Fitting an antibody to a DUF5825 family protein

The site on this DUF5825 family protein from Actinomycetes poses a problem of mixed chemistry. Leucines, isoleucines and tyrosines lie among acids and arginines, spread over helices, strands and a loop of proline and glycine. An antibody has to cover the greasy parts while leaving the polar groups with partners or water.

The target sequence is: MIEVERPVRLDAADGQATSRFVAWLRDRLSEGLAVAWRASLDPRLDASPLYHLPPPLPEGPGEQDPALVRWRASYRPGVCFYRVGPGFIQVKDLRGPGGPSRYTLTQDPYLSLFTRCLTPTLLTDLTEDARRIADALLAERLLIAVGAPGDRWVTTLPSRMRRWPVPSYLI

The starting antibody Fv is: VH: EVQLVESGGGLVQPGGSLRLSCAASGFSIKFFKMHWVRQAPGKGLEWVASIRALLNRESYADSVKGRFTISADTSKNTAYLQMNSLRAEDTAVYYCARDSNEEFVSGVLEYWGQGTLVTVSS VL: DIQMTQSPSSLSASVGDRVTITCRASQSIFKYLAWYQQKPGKAPKLLIYSASILKSGVPSRFSGSRSGTDFTLTISSLQPEDFATYYCQQSYSYPATFGQGTKVEIK

The two are predicted to dock like this:
Amino acid sequence: MIEVERPVRLDAADGQATSRFVAWLRDRLSEGLAVAWRASLDPRLDASPLYHLPPPLPEGPGEQDPALVRWRASYRPGVCFYRVGPGFIQVKDLRGPGGPSRYTLTQDPYLSLFTRCLTPTLLTDLTEDARRIADALLAERLLIAVGAPGDRWVTTLPSRMRRWPVPSYLI
Amino acid sequence: EVQLVESGGGLVQPGGSLRLSCAASGFSIKFFKMHWVRQAPGKGLEWVASIRALLNRESYADSVKGRFTISADTSKNTAYLQMNSLRAEDTAVYYCARDSNEEFVSGVLEYWGQGTLVTVSS
Amino acid sequence: DIQMTQSPSSLSASVGDRVTITCRASQSIFKYLAWYQQKPGKAPKLLIYSASILKSGVPSRFSGSRSGTDFTLTISSLQPEDFATYYCQQSYSYPATFGQGTKVEIK
Repeated sequence: MIEVERPVRLDAADGQATSRFVAWLRDRLSEGLAVAWRASLDPRLDASPLYHLPPPLPEGPGEQDPALVRWRASYRPGVCFYRVGPGFIQVKDLRGPGGPSRYTLTQDPYLSLFTRCLTPTLLTDLTEDARRIADALLAERLLIAVGAPGDRWVTTLPSRMRRWPVPSYLI
Repeated sequence: EVQLVESGGGLVQPGGSLRLSCAASGFSIKFFKMHWVRQAPGKGLEWVASIRALLNRESYADSVKGRFTISADTSKNTAYLQMNSLRAEDTAVYYCARDSNEEFVSGVLEYWGQGTLVTVSS
Repeated sequence: DIQMTQSPSSLSASVGDRVTITCRASQSIFKYLAWYQQKPGKAPKLLIYSASILKSGVPSRFSGSRSGTDFTLTISSLQPEDFATYYCQQSYSYPATFGQGTKVEIK
């Protein structure tokens, strides 16, 4: 169990700090580590793309932020993950009320950008072609973008499936 | 300047096959989700299928799953709908549409073609 | 699948009238609702997305709003070119689903 000592603000205007925490949380999930943390949620931020990540602690008994209730209800192992194979990345996404989504990324611009954005990336640092690929991944909710106009940061959302002999449908 | 032109519609017998084409211009389909939506005569709109070609992600309505195949040729900037085992209830105008790609707004049909009529009749 | 229920199925109105069309989702779709206008013999055109955002070039007499799972398209002062069929569509989850449509007719 990793405990985050101070509350974390998920701030729609602070893309760098927000995306860094999201990427950190994704990576702890990829390592199979439990995380205890408290959130301060910017009401402008749509947190629904994050519901596969370990949710923040409850604020207390009684009334709960509907976004936090939905986050806890949606969170379980294997909700949104990727695996790496020779020359490809496969993604499985169960975060929506629709049926499961499966993606196979086989071409370098998509493979490279998915991988690059595992590290939070400033959108204005991308070439125009890379930006269009990022837009496609954002539209599929495989990236999240946070920040003010002109200072938006992206990070890749799926957690990595562990390569132990556990069948992929269990994680 | 965005344009979508459907073709390949026509009269076909039940159990037959037909291939629809959607030629796109003014943008590259490799960056966008492409859709097929149909409208039976005098009826509402029904989503049929969608594709993100470079992500190998295809989706189908339950009513066409196993019979229809969506595909794209990015070098020709054209999407296709292969329709097999056609039934009378597949009779409709088939529209090609482009997704908006606005942040977290996938599934919004921003541009539409003029449609191609498919009639399945004995 | 998420069911989208439009009402009314048709309405008659005069030029200058305020027109309201409603659409109800069978479950929460948050703000992910689009409105389309379709004239006879033509393809649909996108009017509104994300429940309330007007597509560029759409007249300001069109507006959209949300209350829970209930969504409303309002035409504040109906014009002759607004006589058409209107469809709502959820874009929250696969598969995308449409309302049955609302035909807006003269008189």

Every structure and outcome here is computed, with binding judged from a modelled interface and never measured. Numbering runs sequentially along each chain. Antibody residues are marked heavy or light, and unmarked residues belong to the target. Each mutant is made from, and compared with, the best design so far, which I call the template.

1. We begin in CDR-H3 with glutamate in place of heavy Ser106, which rests against Ala139 on a target helix. The mutant comes out far behind in the prediction. It has no dependable docked structure, so the reason is an inference: a small neutral side chain has become a longer, acidic one close to the target's Glu140.

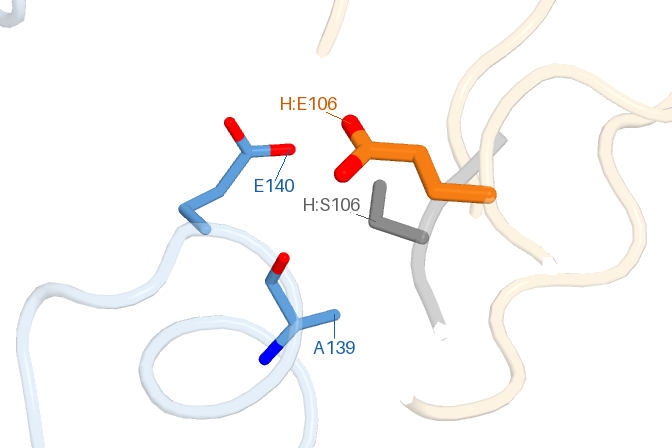
Glutamate in place of heavy Ser106 near Ala139 and Glu140, with the old side chain gray, the new one orange and target residues blue. The close-ups each come from a single predicted structure, whose polar contacts are dashed; only those that persist from model to model count as bonds in the text.

2. Valine goes in place of heavy Phe31, whose ring in CDR-H1 lies against Arg132 and Ile133. Predicted binding is much weaker, and the model cannot settle on a placement. Valine is still hydrophobic, but is probably too short to cover the isoleucine and the arginine's stem as a ring can.

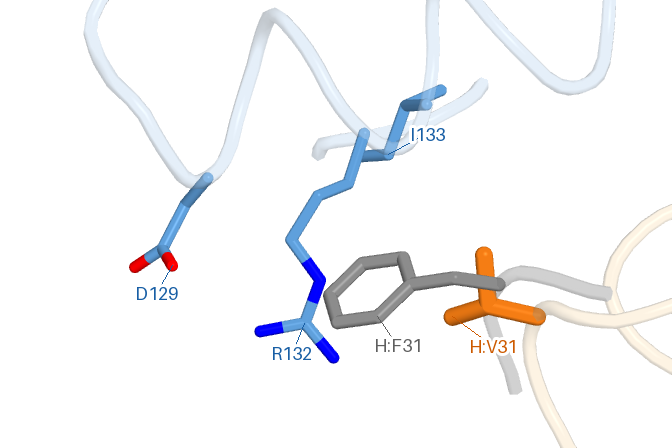
Valine in place of heavy Phe31, with Asp129, Arg132 and Ile133.

3. In CDR-L3, isoleucine stands in place of light Tyr92, which leans on Pro97 in the target's loop. This swap ranks far lower and leaves the docking uncertain. Aromatic rings sit well against proline, and a branched aliphatic group may be a poor substitute, though the missing hydroxyl could matter too.

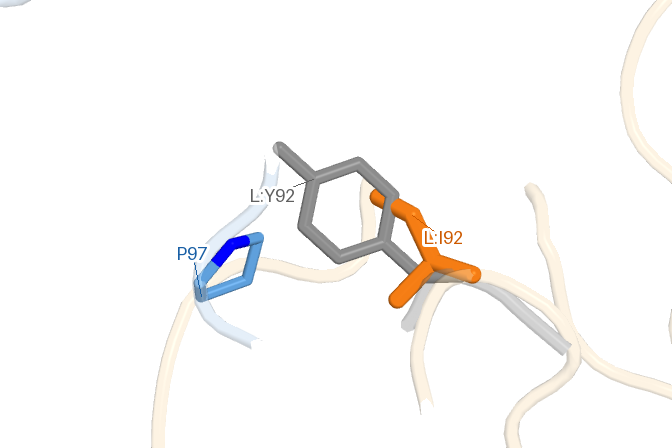
Isoleucine in place of light Tyr92 beside Pro97, overlaid on the template's pose.

4. This mutant has leucine in place of heavy Arg52, phenylalanine in place of heavy Leu55 and tyrosine in place of light Phe30. The arginine touches Ala136 and forms a salt bridge with Glu140, while light Phe30 meets Arg70. Heavy Leu55 sits among Tyr103, Leu105, Tyr110 and Leu137, with a main-chain hydrogen bond to Thr104. Together the swaps score far below the template, with no trustworthy complex to inspect. Losing the salt bridge is a plausible cause, but the effects cannot be separated.

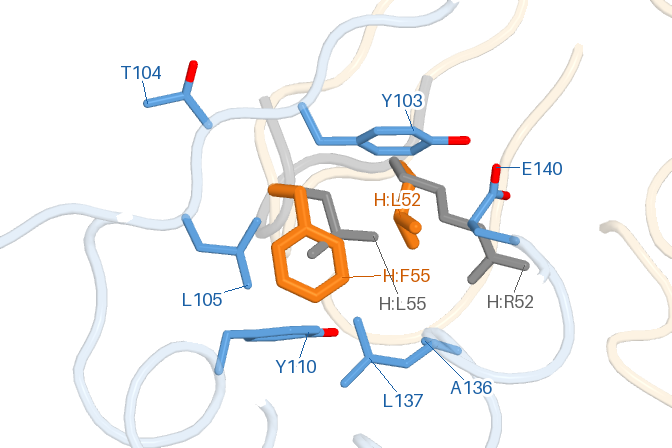
Phenylalanine in place of heavy Leu55 and leucine in place of heavy Arg52, overlaid on the template's pose near Tyr103, Tyr110, Leu137 and Glu140.

5. Next come tyrosine in place of heavy Phe31, tryptophan in place of heavy Leu55 and tyrosine in place of heavy Glu103. The old residues supply, respectively, the contact with Arg132 and Ile133, the fit in the tyrosine-lined patch and a salt bridge to Arg152. The combination is predicted to diminish binding sharply, and its orientation is unresolved. Tryptophan may be too bulky, or the lost charge pair or added hydroxyl may be costly.

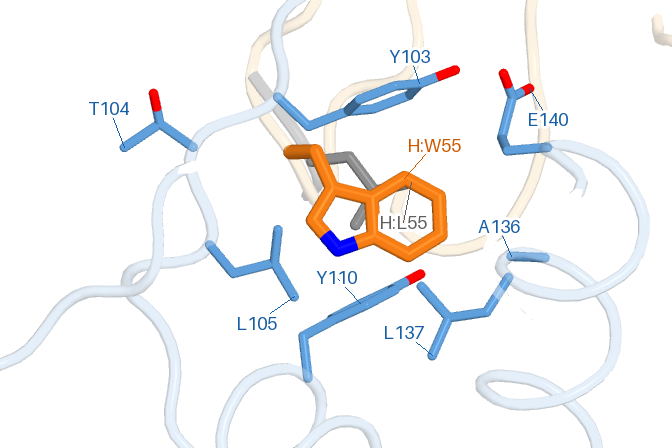
Tryptophan in place of heavy Leu55, overlaid on the template's pose among Tyr103, Leu105, Tyr110 and Leu137.

6. Lysine goes in place of light Pro95, a CDR-L3 residue with no lasting contact to the target. The mutant comes out far ahead in the prediction and becomes the template. The lysine itself only grazes Gly98, but light Tyr94 now lies against that glycine and hydrogen-bonds to its backbone. Heavy Asn101 reaches Asp135, while light Ser93 leaves Pro97. No salt bridge appears, so I suspect that removing proline's constraint lets CDR-L3 settle against the target's loop.

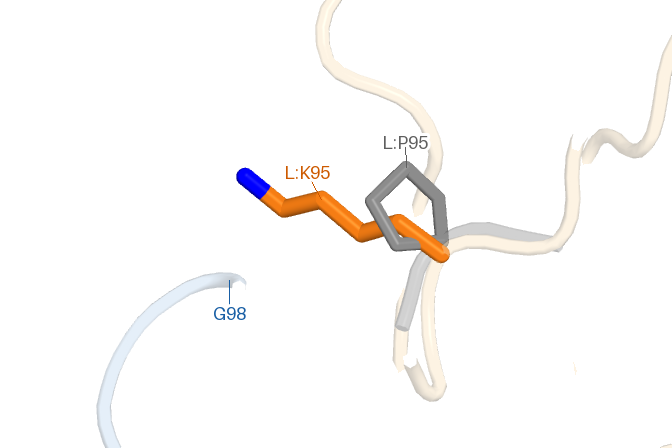
Lysine in place of light Pro95, with Gly98.

7. Now we have valine in place of heavy Leu54, glutamate in place of heavy Asn56 and alanine in place of heavy Ser106. The leucine touches Tyr110, the asparagine hydrogen-bonds to the backbone of Thr104, and the serine meets Ala139. The mutant ranks lower. Each new residue keeps the same neighbour, but the glutamate lacks the hydrogen bond, and heavy Phe104 loses touch with Ala145. Those losses or the missing serine hydroxyl could contribute, though no swap is isolated.

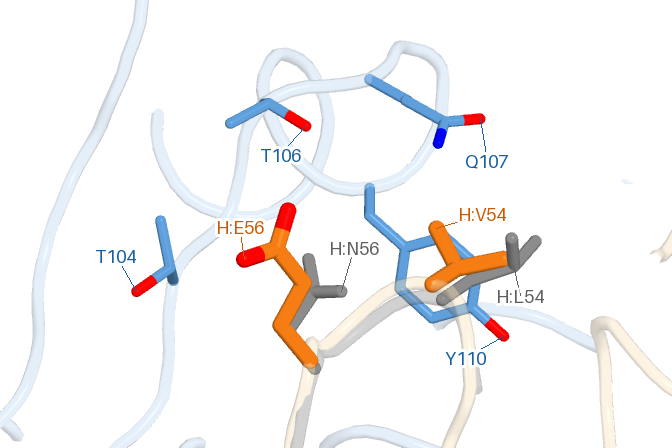
Glutamate in place of heavy Asn56 and valine in place of heavy Leu54, with Thr104, Thr106, Gln107 and Tyr110.

8. This mutant carries aspartate in place of heavy Lys33, arginine in place of heavy Leu55 and phenylalanine in place of light Tyr92. The lysine pairs with Glu140, the leucine occupies the hydrophobic patch and the tyrosine contacts Pro97. Predicted binding is far weaker, and no reliable arrangement emerges. Turning an attraction to Glu140 into a repulsion could explain it, as could pushing a charge into the patch. The cost of the tyrosine's hydroxyl being removed stays unknown.

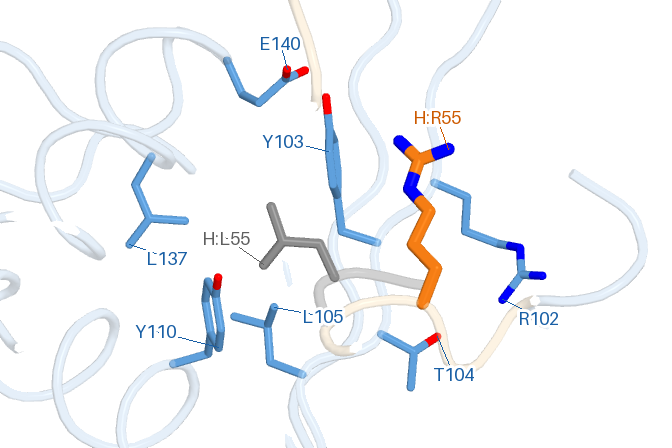
Arginine in place of heavy Leu55, with Tyr103, Leu105, Tyr110, Leu137 and Glu140.

9. CDR-H2 receives valine in place of heavy Leu54, phenylalanine in place of heavy Leu55 and serine in place of heavy Arg57. The leucines contact Tyr110 and the patch around it, while the arginine lies along Tyr103 and hydrogen-bonds to Ser101. The mutant scores above the template and replaces it. The phenylalanine keeps leucine's contacts and extends to Ala136 and Glu140, the valine still meets Tyr110, and the serine bonds to the backbone of Arg102 while touching Tyr103. Light Ser93 and light Lys95 gain hydrogen bonds to the target loop's backbone, although heavy Lys30 loses its bond to Tyr110. A fuller patch may help, but the credit belongs to the set. Evidently the phenylalanine of mutant 4 and the valine of mutant 7 are acceptable in this company.

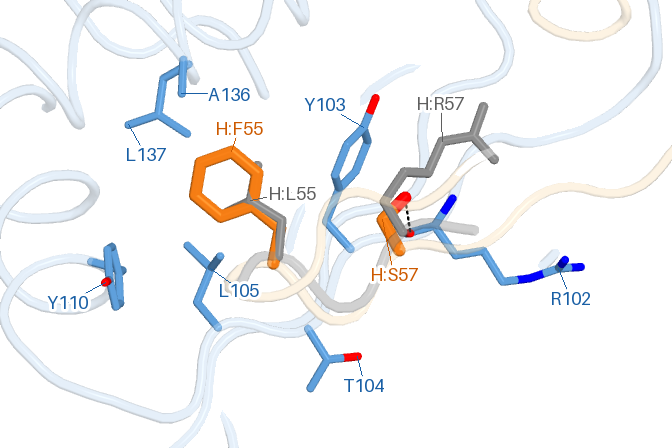
Phenylalanine in place of heavy Leu55 and serine in place of heavy Arg57, with Arg102, Tyr103, Leu105, Tyr110 and Leu137.

10. Proline goes in place of light Ser93, which now touches Pro97 and hydrogen-bonds to its backbone. The prediction is essentially unchanged, and the template stays. The proline keeps the contact without the bond. Light Tyr92 shifts from Pro97 to Arg141, light Tyr94 gains Pro97 but loses its bond to Gly98, and light Phe30 leaves Arg70. These exchanges seem to roughly cancel.

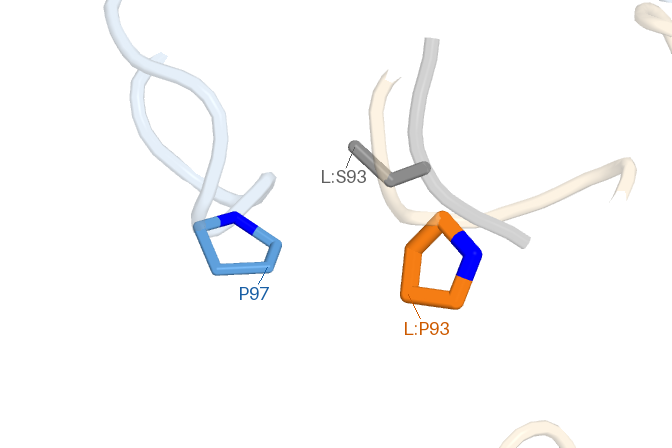
Proline in place of light Ser93 beside Pro97, with the template overlaid on the mutant's pose.

11. We return to the contact with Ala139, with aspartate in place of heavy Ser106. The result ranks far lower. Aspartate still touches the alanine, but its carboxylate sits close to Glu140. Since both the short and the long acid fare badly here, charge repulsion is a likelier explanation than length alone.

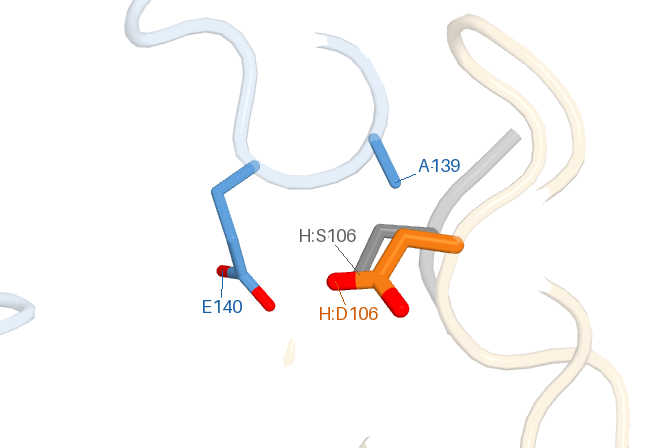
Aspartate in place of heavy Ser106, with Ala139 and Glu140.

12. Here are methionine in place of heavy Asn101, phenylalanine in place of heavy Val105 and glutamine in place of light Tyr92. The asparagine brushes Asp135, Ala136 and Ala139, the valine has no persistent partner, and the tyrosine rests on Pro97. The mutant falls far behind in the prediction, without a convincing docking. The tyrosine's ring is gone again, as in mutant 3, but the larger CDR-H3 residues could also crowd the helix.

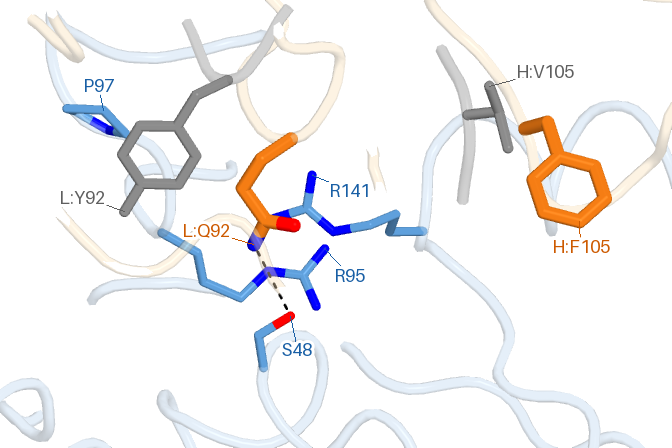
Glutamine in place of light Tyr92 and phenylalanine in place of heavy Val105, with Ser48, Arg95, Pro97 and Arg141.

13. We try glutamate in place of heavy Asn56, serine in place of heavy Val105 and asparagine in place of light Tyr94. Heavy Asn56 bonds to the backbone of Thr104 and the valine makes no regular contact. The tyrosine covers Gly98 and Gly99, bonding to the former's backbone. These swaps are predicted to boost binding, and all are carried forward. Light Asn94 touches Gly98 and hydrogen-bonds to Ser101 and the backbone of Gly99, a natural role for a compact amide beside exposed main chain. The serine skims Ala139, and the glutamate rests on Thr104 without the old bond, which is therefore dispensable here. Heavy Asn101 settles on Ala139, and heavy Phe104 and light Tyr92 engage Arg141, while light Ser93 loses its bond to Pro97. The new polar contacts may drive the gain, but no swap is tested alone.

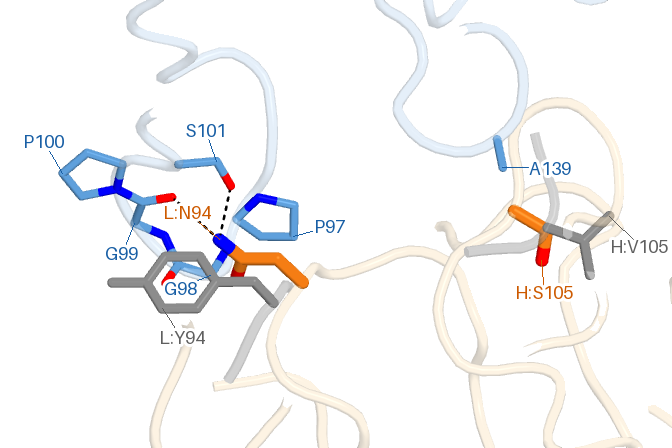
Asparagine in place of light Tyr94 and serine in place of heavy Val105, with Gly98, Gly99, Ser101 and Ala139.

14. Proline goes in place of heavy Asn101, which lies against Ala139. The mutant scores below the template. The proline makes no sustained contact, heavy Phe104 loses its packing and main-chain bond with Leu138, and heavy Phe55 leaves Tyr110. Heavy Asp99 also comes close to the like-charged Glu140. Heavy Ser106 gains a bond to Glu140 and heavy Glu103 reaches Leu138, apparently too little to offset what looks like a distorted CDR-H3.

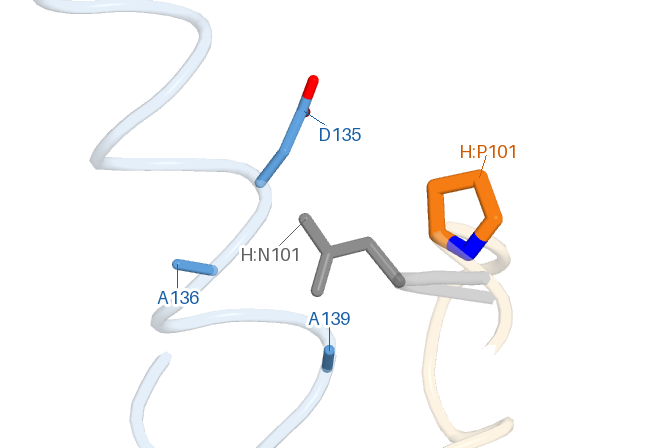
Proline in place of heavy Asn101, with Asp135, Ala136 and Ala139.

The best design is mutant 13, which also carries the swaps of mutants 6 and 9. It ranks far above the start in the prediction, and its interface is modelled with confidence.

Its sequence is: VH: EVQLVESGGGLVQPGGSLRLSCAASGFSIKFFKMHWVRQAPGKGLEWVASIRAVFESESYADSVKGRFTISADTSKNTAYLQMNSLRAEDTAVYYCARDSNEEFSSGVLEYWGQGTLVTVSS VL: DIQMTQSPSSLSASVGDRVTITCRASQSIFKYLAWYQQKPGKAPKLLIYSASILKSGVPSRFSGSRSGTDFTLTISSLQPEDFATYYCQQSYSNKATFGQGTKVEIK

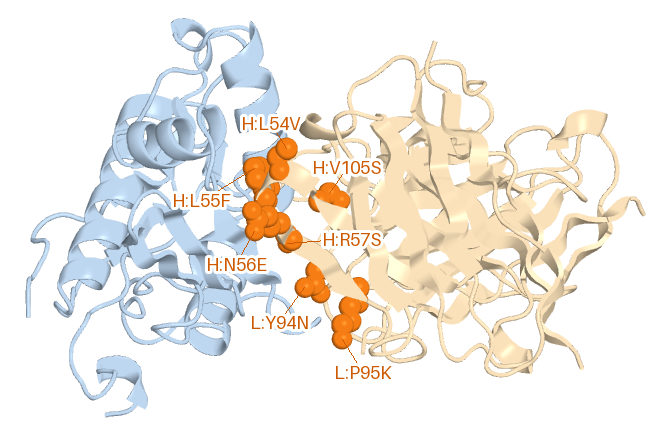
The final complex, with the target pale blue, the antibody pale orange and side chains that differ from the start as orange spheres.

The predictions favor rings on this target's hydrophobic surfaces: heavy Phe31 over Arg132 and Ile133, light Tyr92 by Pro97 and Arg141, and leucine or phenylalanine at heavy 55 between the strand and helices. Heavy Phe104, never varied, covers Pro49, Leu138 and Ile144. The best design retains heavy Lys33 and heavy Arg52 against Glu140, and heavy Glu103 against Arg152, though these pairs are only tested alongside other swaps. The glycine-rich loop seems to suit a CDR-L3 that can hydrogen-bond to its backbone, with lysine at light 95 the clearest single gain and asparagine at light 94 part of a favored set. Small neutral serines suit heavy 57, 105 and 106. The predictions argue against an acid at heavy 106, proline at heavy 101, and trading the rings at heavy 31 or light 92 for branched aliphatic side chains.